# Reading an antibody interface with a DUF2188 protein

The starting design is an antibody Fv that sits across the strands and loops of a bacterial DUF2188 domain-containing protein.

Target: MGKNQHIVPQGDRWGVKGEGNSKCTSLHDTQKEAIDAGRDIAQNQQSELLIHGADGKIREKNSYGNDPFPPRG

Starting design: VH: QVQLVQSGAEVKKPGSSVKVSCKASGYSFTKSIISWVRQAPGQGLEYLGIIILSLDLANYNEKFKGRVTITADKSTSTAYMELSSLRSEDTAVYYCARQEQDEENLEELKQVWGQGTMVTVSS VL: DVVMTQSPLSLPVTLGQPASISCRSSQSLLFGNFPVELYWFQQRPGQSPRRLIYEGSNRESGVPDRFSGSGSGTDFTLKISRVEAEDVGVYYCMQAGVPPRTFGQGTKLEIK

Backbone model:
Amino acid sequence: MGKNQHIVPQGDRWGVKGEGNSKCTSLHDTQKEAIDAGRDIAQNQQSELLIHGADGKIREKNSYGNDPFPPRG
Amino acid sequence: QVQLVQSGAEVKKPGSSVKVSCKASGYSFTKSIISWVRQAPGQGLEYLGIIILSLDLANYNEKFKGRVTITADKSTSTAYMELSSLRSEDTAVYYCARQEQDEENLEELKQVWGQGTMVTVSS
Amino acid sequence: DVVMTQSPLSLPVTLGQPASISCRSSQSLLFGNFPVELYWFQQRPGQSPRRLIYEGSNRESGVPDRFSGSGSGTDFTLKISRVEAEDVGVYYCMQAGVPPRTFGQGTKLEIK
């Protein structure tokens, strides 16, 4: 299981940031481009993709692990 | 209940810096998003930036890049906004506002604002 | 930056009558399946702003049901079904879908 991937606002661009890392892995001009890049990483690492809005709020969580459904609490 | 208490009013000279604090109580600070907004006298609202505390990640309005720094001290549940190279047009009331990053706690979904900090920049 | 244009800028209303405030964005705020990142704020005289409506149409806790938000794409509306004295203040829309967040210029609501 790799690190979860966060899509975050960065100035007037969008960053892909591994959870726990201090820096973004990449920066993109559009949210869609960042999401696409982050999805590739999360799929390869069998982790989650957390998509933040420009306000920082988590808008969407997508799981790509061996469990295609989120754990139940 | 969630409360945000800001530091007191400041009078500054052009070219100096100001650091405004925003102390939070009554909730989990580490799951907060703290926004900073200012309002010049008689004017509308202008966004400065945010800090996403769970990620220790600040994001700034590019208009202020290089002059604004947003930080937090989790041990004191306090967020800070520092604005450098002050000019007279930076005279404004500076607000912090808090929002929960997830929808897990409905009582914590309400956005809460600090009381505002007047910063006056004059020669 | 996305420009948010409010209309009217000054809105005198008789107590008990409806009020309507328009907010238009310079580009579409439609983003796939995400809730629209359009927000409405009220600032009463001498007070901090408070959020009234989040994600286009959802009322914040404690906001009376006479307030409603609607719209999509580039056109958004805040309605007050029956204006009360406590509604005096300035109303702002804000978008958070395209960085940086930007506010409308404000609509001052006054009682005639």

All structures and binding outcomes here are computed, and none has been measured. H: and L: mark the antibody's heavy and light chains, each numbered sequentially, while unprefixed residues belong to the target.

Both chains surround the target loop from Ala54 to Ile58. H:Ile33 and H:Ile52 rest against Gly56, and H:Gln99 hydrogen-bonds to Asp55. Acidic antibody residues pair with Lys57, Arg59 and Lys61, while H:Leu55 and H:Leu57 cover the strand residues His6, Val8 and Lys17.

## Variant 1

Q: What is the expected binding outcome of H:L57F?

A: Binding is predicted to stay about the same. In CDR-H2, phenylalanine keeps leucine's contacts with Val8 and Lys17 and reaches Gln10 and Cys24. The wider coverage brings no clear gain, so the starting design stays.

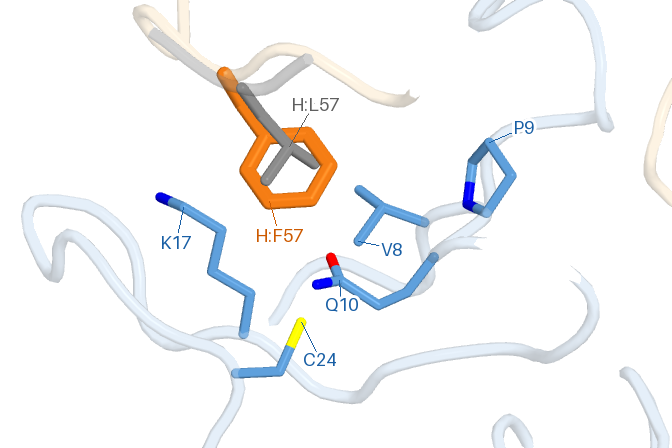
H:L57F, with the old side chain gray, the new one orange, and target residues including Val8, Gln10, Lys17 and Cys24 blue. Here and below, any dashes link polar atoms that lie close in one sampled model; the description keeps to bonds found in a majority of the models.

## Variant 2

Q: What's the binding verdict on H:L55Y?

A: Unfavorable: weaker predicted binding. This CDR-H2 leucine lies against His6, and the variant cannot be placed reliably. Tyrosine may be too bulky here.

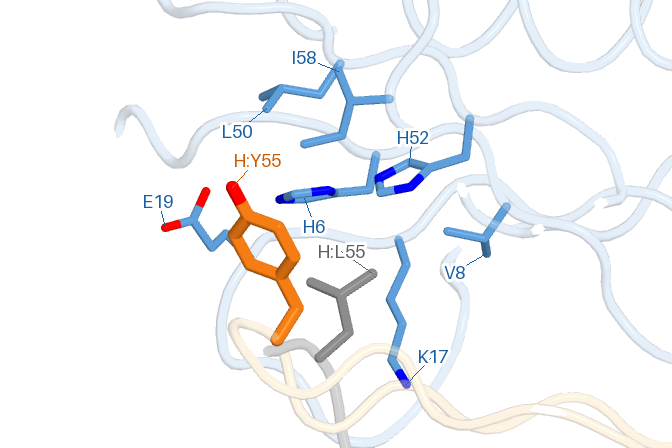
H:L55Y, shown with His6, Val8 and His52.

## Variant 3

Q: Is this binder improved by L:Y39L?

A: It appears not; modelled binding hardly changes. Leucine gives up this CDR-L1 tyrosine's hydrogen bonds to Asp55 and Arg59, suggesting that they are dispensable. The tyrosine stays.

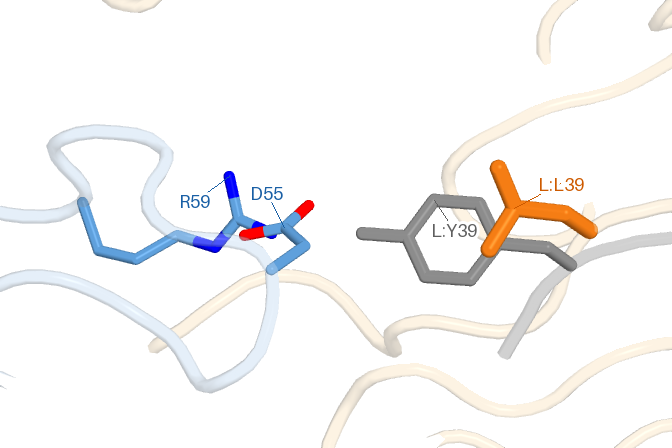
L:Y39L, shown with Asp55 and Arg59.

## Variant 4

Q: What should we expect from H:L57F, H:E100P and L:V98A together?

A: Improved predicted binding, making this the best design so far. H:Phe57 again adds Gln10 and Cys24. H:Pro100, like the glutamate, only grazes Lys57, and L:Ala98 brushes Ala54 where valine had no steady contact. L:Pro99 trades Ala54 for Asp12, and H:Asp102 loses its salt bridge to Lys61.

Since phenylalanine alone was neutral, the gain probably needs at least one of the other mutations. Proline might stiffen CDR-H3, but its effect is not isolated.

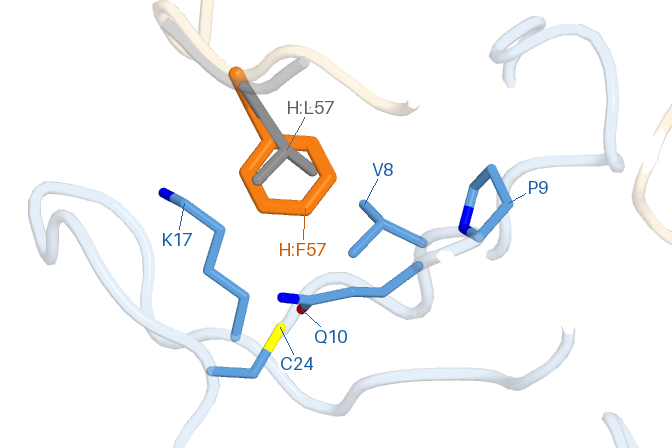
H:L57F, shown with Val8, Gln10, Lys17 and Cys24.

## Variant 5

Q: What's the verdict on L:E37D with L:P99E?

A: Unfavorable: weaker computed binding. The shorter L:Asp37 retains the Arg59 salt bridge but loses the packing. In CDR-L3, glutamate meets Pro9 instead of proline's partners Asp12 and Trp14, and L:Ala96 loses its backbone hydrogen bond to Ala54. Removing proline may loosen that loop, though either mutation could contribute.

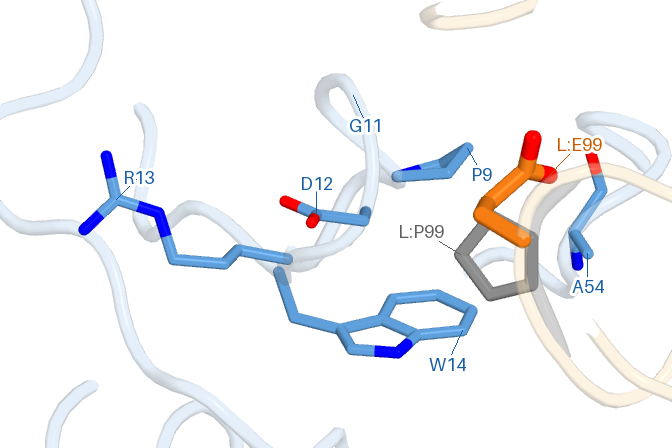
L:P99E, shown with Pro9, Asp12, Trp14 and Ala54.

## Variant 6

Q: Is the binder improved by H:I52E, H:Q99N and L:A98L?

A: It appears not; predicted binding worsens sharply, and no dependable pose emerges. Glutamate brings charge where isoleucine met Gly56, asparagine shortens the side chain that reached Asp55, and leucine adds bulk beside Ala54. Any of these could be costly.

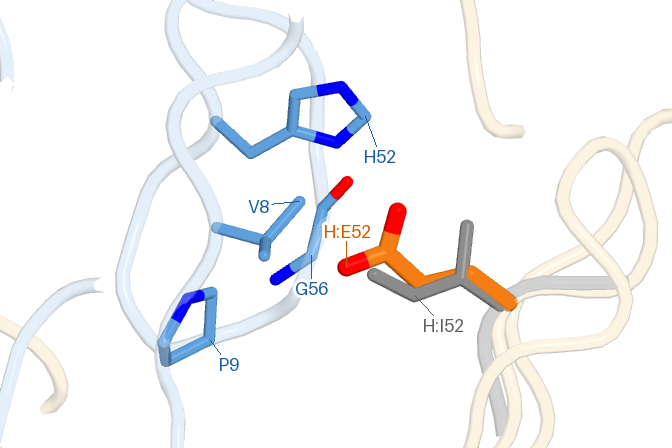
H:I52E, shown with Val8, His52 and Gly56.

## Variant 7

Q: What is the expected outcome of H:I33G, L:E37Q and L:A98S?

A: Binding is expected to diminish. Glycine removes CDR-H1 packing against Gly56 and Lys57, glutamine replaces the Arg59 salt bridge with a hydrogen bond, and serine, like alanine, only skims Ala54. H:Gln101 also stops packing against Ile58. Lost packing and lost charge pairing may both matter.

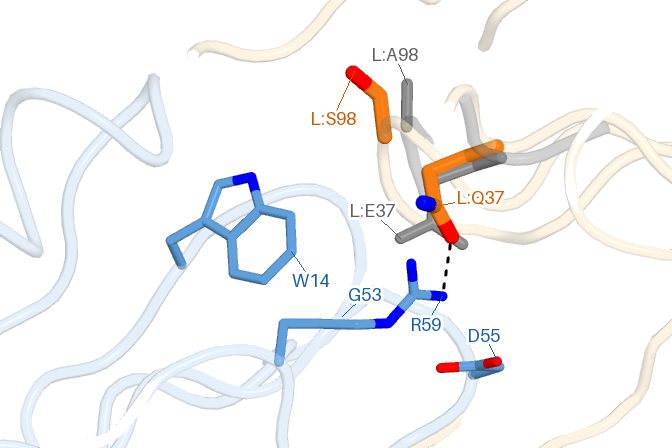
L:E37Q and L:A98S, shown with Trp14, Asp55 and Arg59.

## Variant 8

Q: What's the verdict on H:I33K, L:E37D and L:G97M?

A: Unfavorable: much weaker predicted binding, with an uncertain pose. Lysine puts positive charge where isoleucine touched Lys57, which could cause repulsion. However, Arg59's acidic partner also shortens, and methionine adds bulk near Trp14 and Ala54, so the cause remains open.

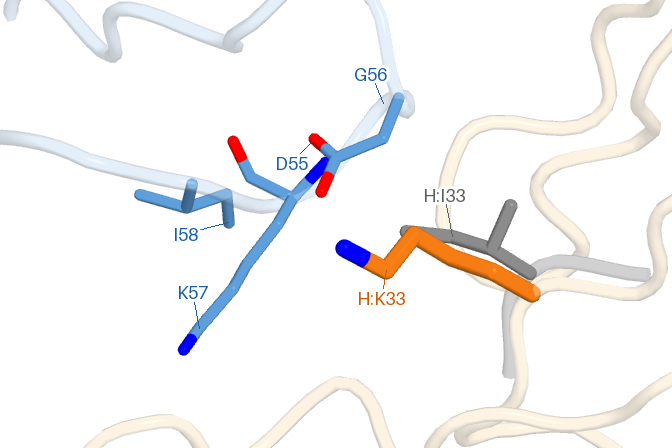
H:I33K laid onto the earlier design's pose, with Asp55, Gly56, Lys57 and Ile58.

## Variant 9

Q: Does H:L55H improve the binder?

A: It appears not; modelled binding falls steeply, and the complex has no trustworthy arrangement. Histidine's flat, polar ring seems a poor substitute for leucine's branched hydrocarbon against His6.

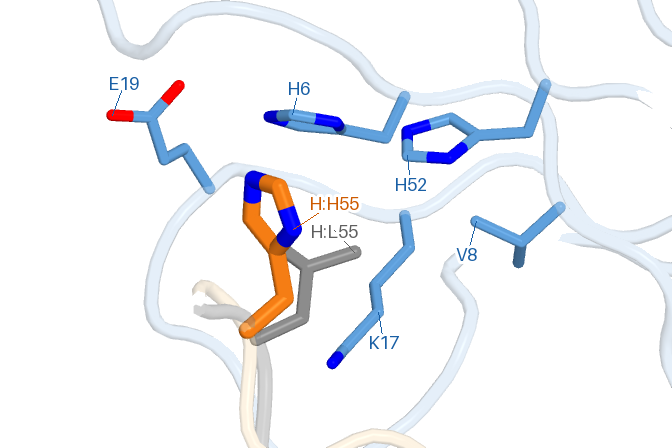
H:L55H, shown with His6, Val8 and Lys17.

## Variant 10

Q: What should we expect from H:N59R with H:D102R?

A: Greatly diminished predicted binding, with no reliable placement. H:Asn59 fitted against Pro9 and Gln10 and hydrogen-bonded to the Gly11 backbone, while H:Asp102 grazed Ile58. Long, positive arginines could spoil that fit or repel the target's basic residues.

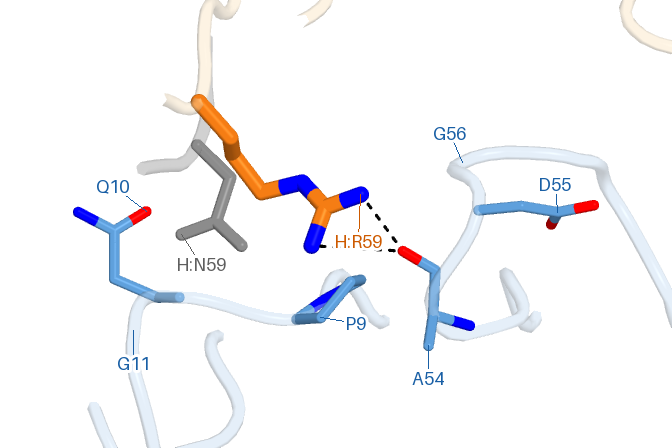
H:N59R, shown with Pro9, Gln10 and Gly11.

## Variant 11

Q: What's the verdict on H:L55P, H:D102N and L:Y39R?

A: Unfavorable: far weaker computed binding, and the pose is unresolved. Proline replaces the leucine on His6, asparagine removes a charge near Ile58, and arginine replaces a tyrosine hydrogen-bonded to Arg59. Loop distortion and charge repulsion are both plausible.

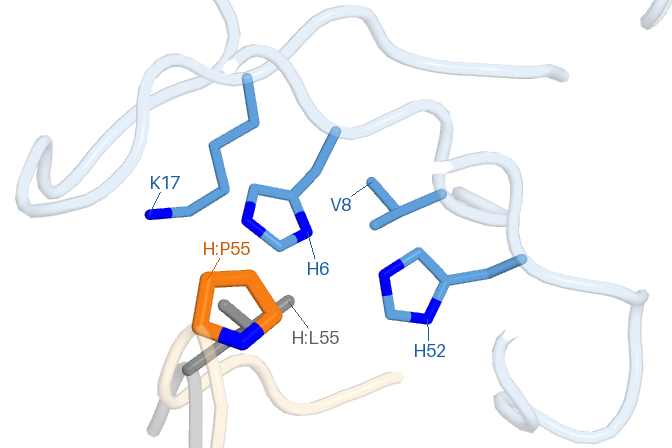
H:L55P, shown with His6, Val8 and His52.

## Variant 12

Q: Is the binder improved by H:L55R?

A: It appears not; predicted binding is far worse, with no convincing pose. Arginine is long and charged, and together with the tyrosine and histidine results it suggests that the His6 patch prefers a compact, nonpolar partner.

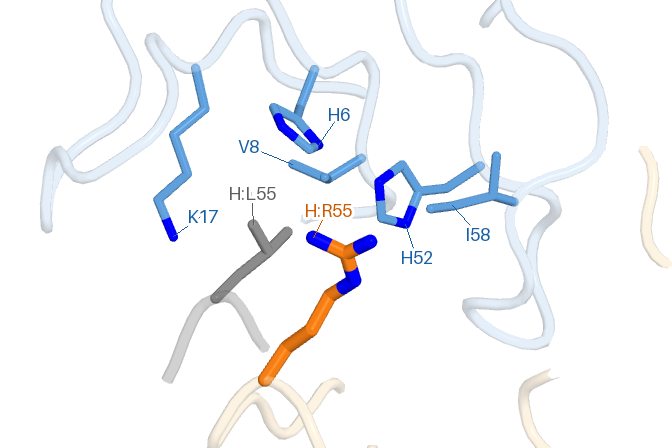
H:L55R, shown with His6, Lys17 and His52.

## Variant 13

Q: What is the expected binding outcome of L:F34G?

A: Binding is predicted to improve, and the mutation joins the best design so far. This CDR-L1 phenylalanine touched the helix residue Ile35, plus Ile51, Arg59 and Glu60, whereas glycine makes no lasting contact. The contacts do not explain the gain, though glycine may let the loop relax.

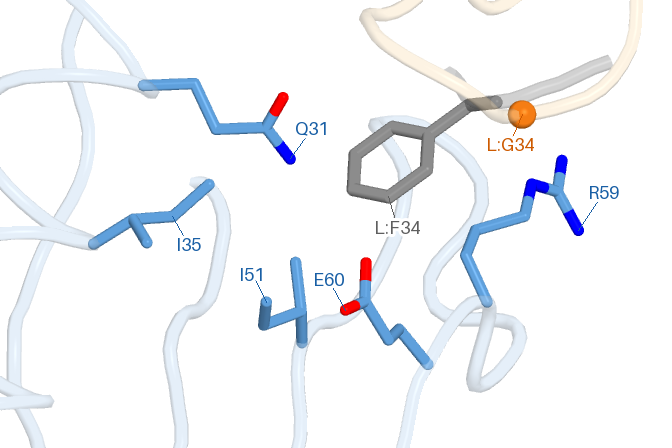
L:F34G, shown with Ile35, Ile51, Arg59 and Glu60.

## Variant 14

Q: What's the verdict on H:Q99K, H:Q101I and L:A96W?

A: Unfavorable: much weaker modelled binding, without a settled pose. All three original residues hydrogen-bonded to the central target loop: H:Gln99 to Asp55, and H:Gln101 and L:Ala96 through their backbones to Ile58 and Ala54, respectively. Tryptophan might crowd that loop, but the mutations cannot be judged separately.

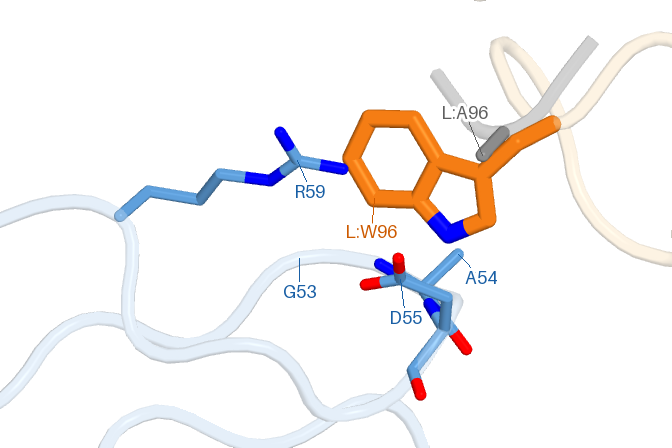
L:A96W, shown with Ala54, Asp55 and Arg59.

## Variant 15

Q: Do H:L55W and H:F57Q improve the binder?

A: It appears not; predicted binding drops heavily, and the placement is doubtful. Tryptophan may overfill the space at His6, while polar glutamine may poorly replace the ring covering Val8, Gln10, Lys17 and Cys24.

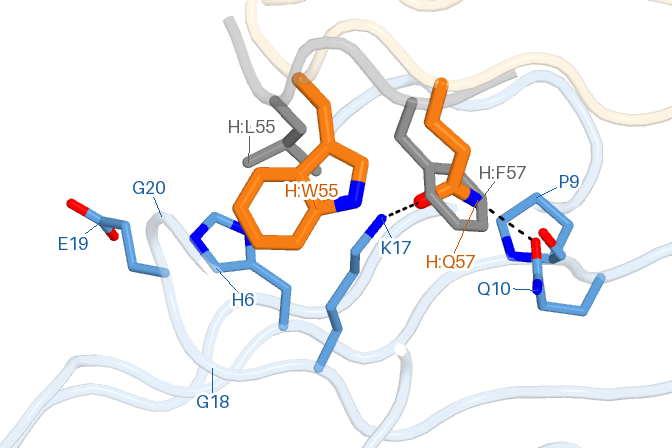
H:F57Q and H:L55W, shown with His6, Gln10 and Lys17.

## Variant 16

Q: What should we expect from H:Q101E with L:G97I?

A: Greatly improved predicted binding, and both mutations enter the best design so far. H:Glu101 keeps glutamine's backbone hydrogen bond and packing with Ile58. L:Ile97, like glycine, only brushes Trp14 and Ala54. Elsewhere, L:Glu37 no longer lies close to the like-charged Asp55.

Less repulsion there, and extra negative charge near Lys57, could help. Still, the direct contacts do not explain so large a gain, and neither mutation can be credited alone.

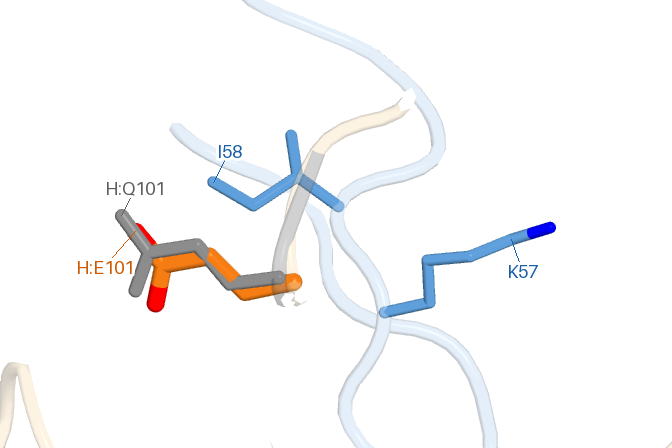
H:Q101E, shown with Lys57 and Ile58.

## Variant 17

Q: What's the verdict on H:I33Y with H:E104V?

A: Unfavorable: far weaker predicted binding. Tyrosine keeps isoleucine's Gly56 and Lys57 contacts, drops Asp55, and adds hydrogen bonds to the Gly56 and Ile58 backbones. Valine forfeits a salt bridge to Lys61. CDR-H3 also loses the bonds from H:Gln99 to Asp55, H:Glu101 to Ile58 and H:Asp102 to Lys61. These losses apparently outweigh the new hydrogen bonds.

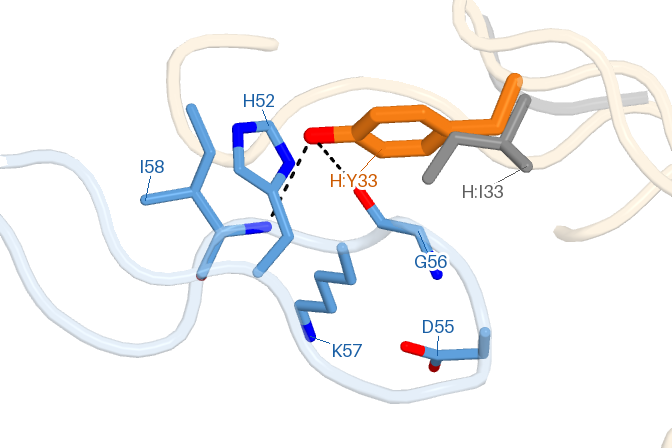
H:I33Y, shown with Asp55, Gly56, Lys57 and Ile58.

## Variant 18

Q: Is the binder improved by H:I33V, H:E101L and L:E37D?

A: It appears not; computed binding is about the same, so none is kept. Valine retains only Gly56 among isoleucine's contacts, leucine preserves the Ile58 backbone bond and packing, and aspartate still pairs with Arg59. H:Ile52 gains His52 and L:Pro99 gains Ala54, while L:Phe31 loses Gln31. In this combination, the charge of H:Glu101 seems dispensable.

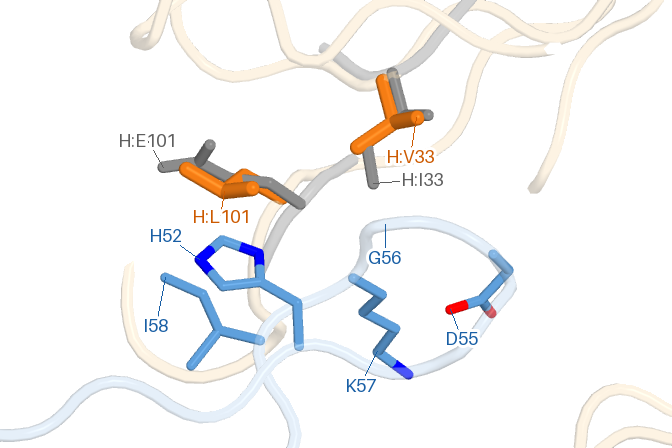
H:I33V and H:E101L, shown with Gly56, Lys57 and Ile58.

## What the target wants

Variant 16 is the overall best, with predicted binding far better than the start. It carries H:L57F, H:E100P, H:Q101E, L:F34G, L:G97I and L:V98A.

Final design: VH: QVQLVQSGAEVKKPGSSVKVSCKASGYSFTKSIISWVRQAPGQGLEYLGIIILSLDFANYNEKFKGRVTITADKSTSTAYMELSSLRSEDTAVYYCARQPEDEENLEELKQVWGQGTMVTVSS VL: DVVMTQSPLSLPVTLGQPASISCRSSQSLLFGNGPVELYWFQQRPGQSPRRLIYEGSNRESGVPDRFSGSGSGTDFTLKISRVEAEDVGVYYCMQAIAPPRTFGQGTKLEIK

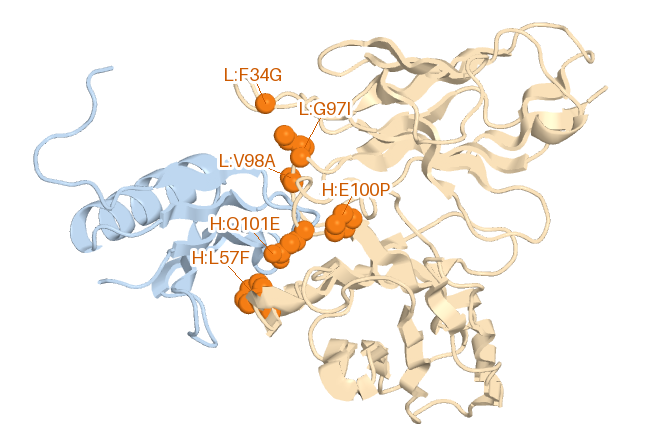
The whole final complex, with the target pale blue, the binder pale orange, and side chains that differ from the start as orange spheres.

The predictions favor a close fit around the loop from Ala54 to Ile58: aliphatic side chains at H:33 and H:52, glutamine at H:99 reaching Asp55, and a backbone hydrogen bond from H:101 to Ile58, which several side chains can support. Around these they favor acids, with L:Glu37 meeting Arg59, H:Glu103 and L:Glu55 meeting Lys57, and H:Asp102 and H:Glu104 meeting Lys61.

On the strands, the clearest preference is leucine at H:55 against His6, while H:57 accepts leucine or phenylalanine. The case for keeping H:Asn59 and L:Pro99 rests on combined mutations, as does that for H:Pro100, L:Ile97 and L:Ala98. At L:34, glycine is favored over phenylalanine despite touching less.

The predictions argue against rings or positive charge at H:55 and, more tentatively, against glycine or large side chains at H:33, added positive charge near the target's basic residues, and new contacts that come at the cost of CDR-H3's existing bonds.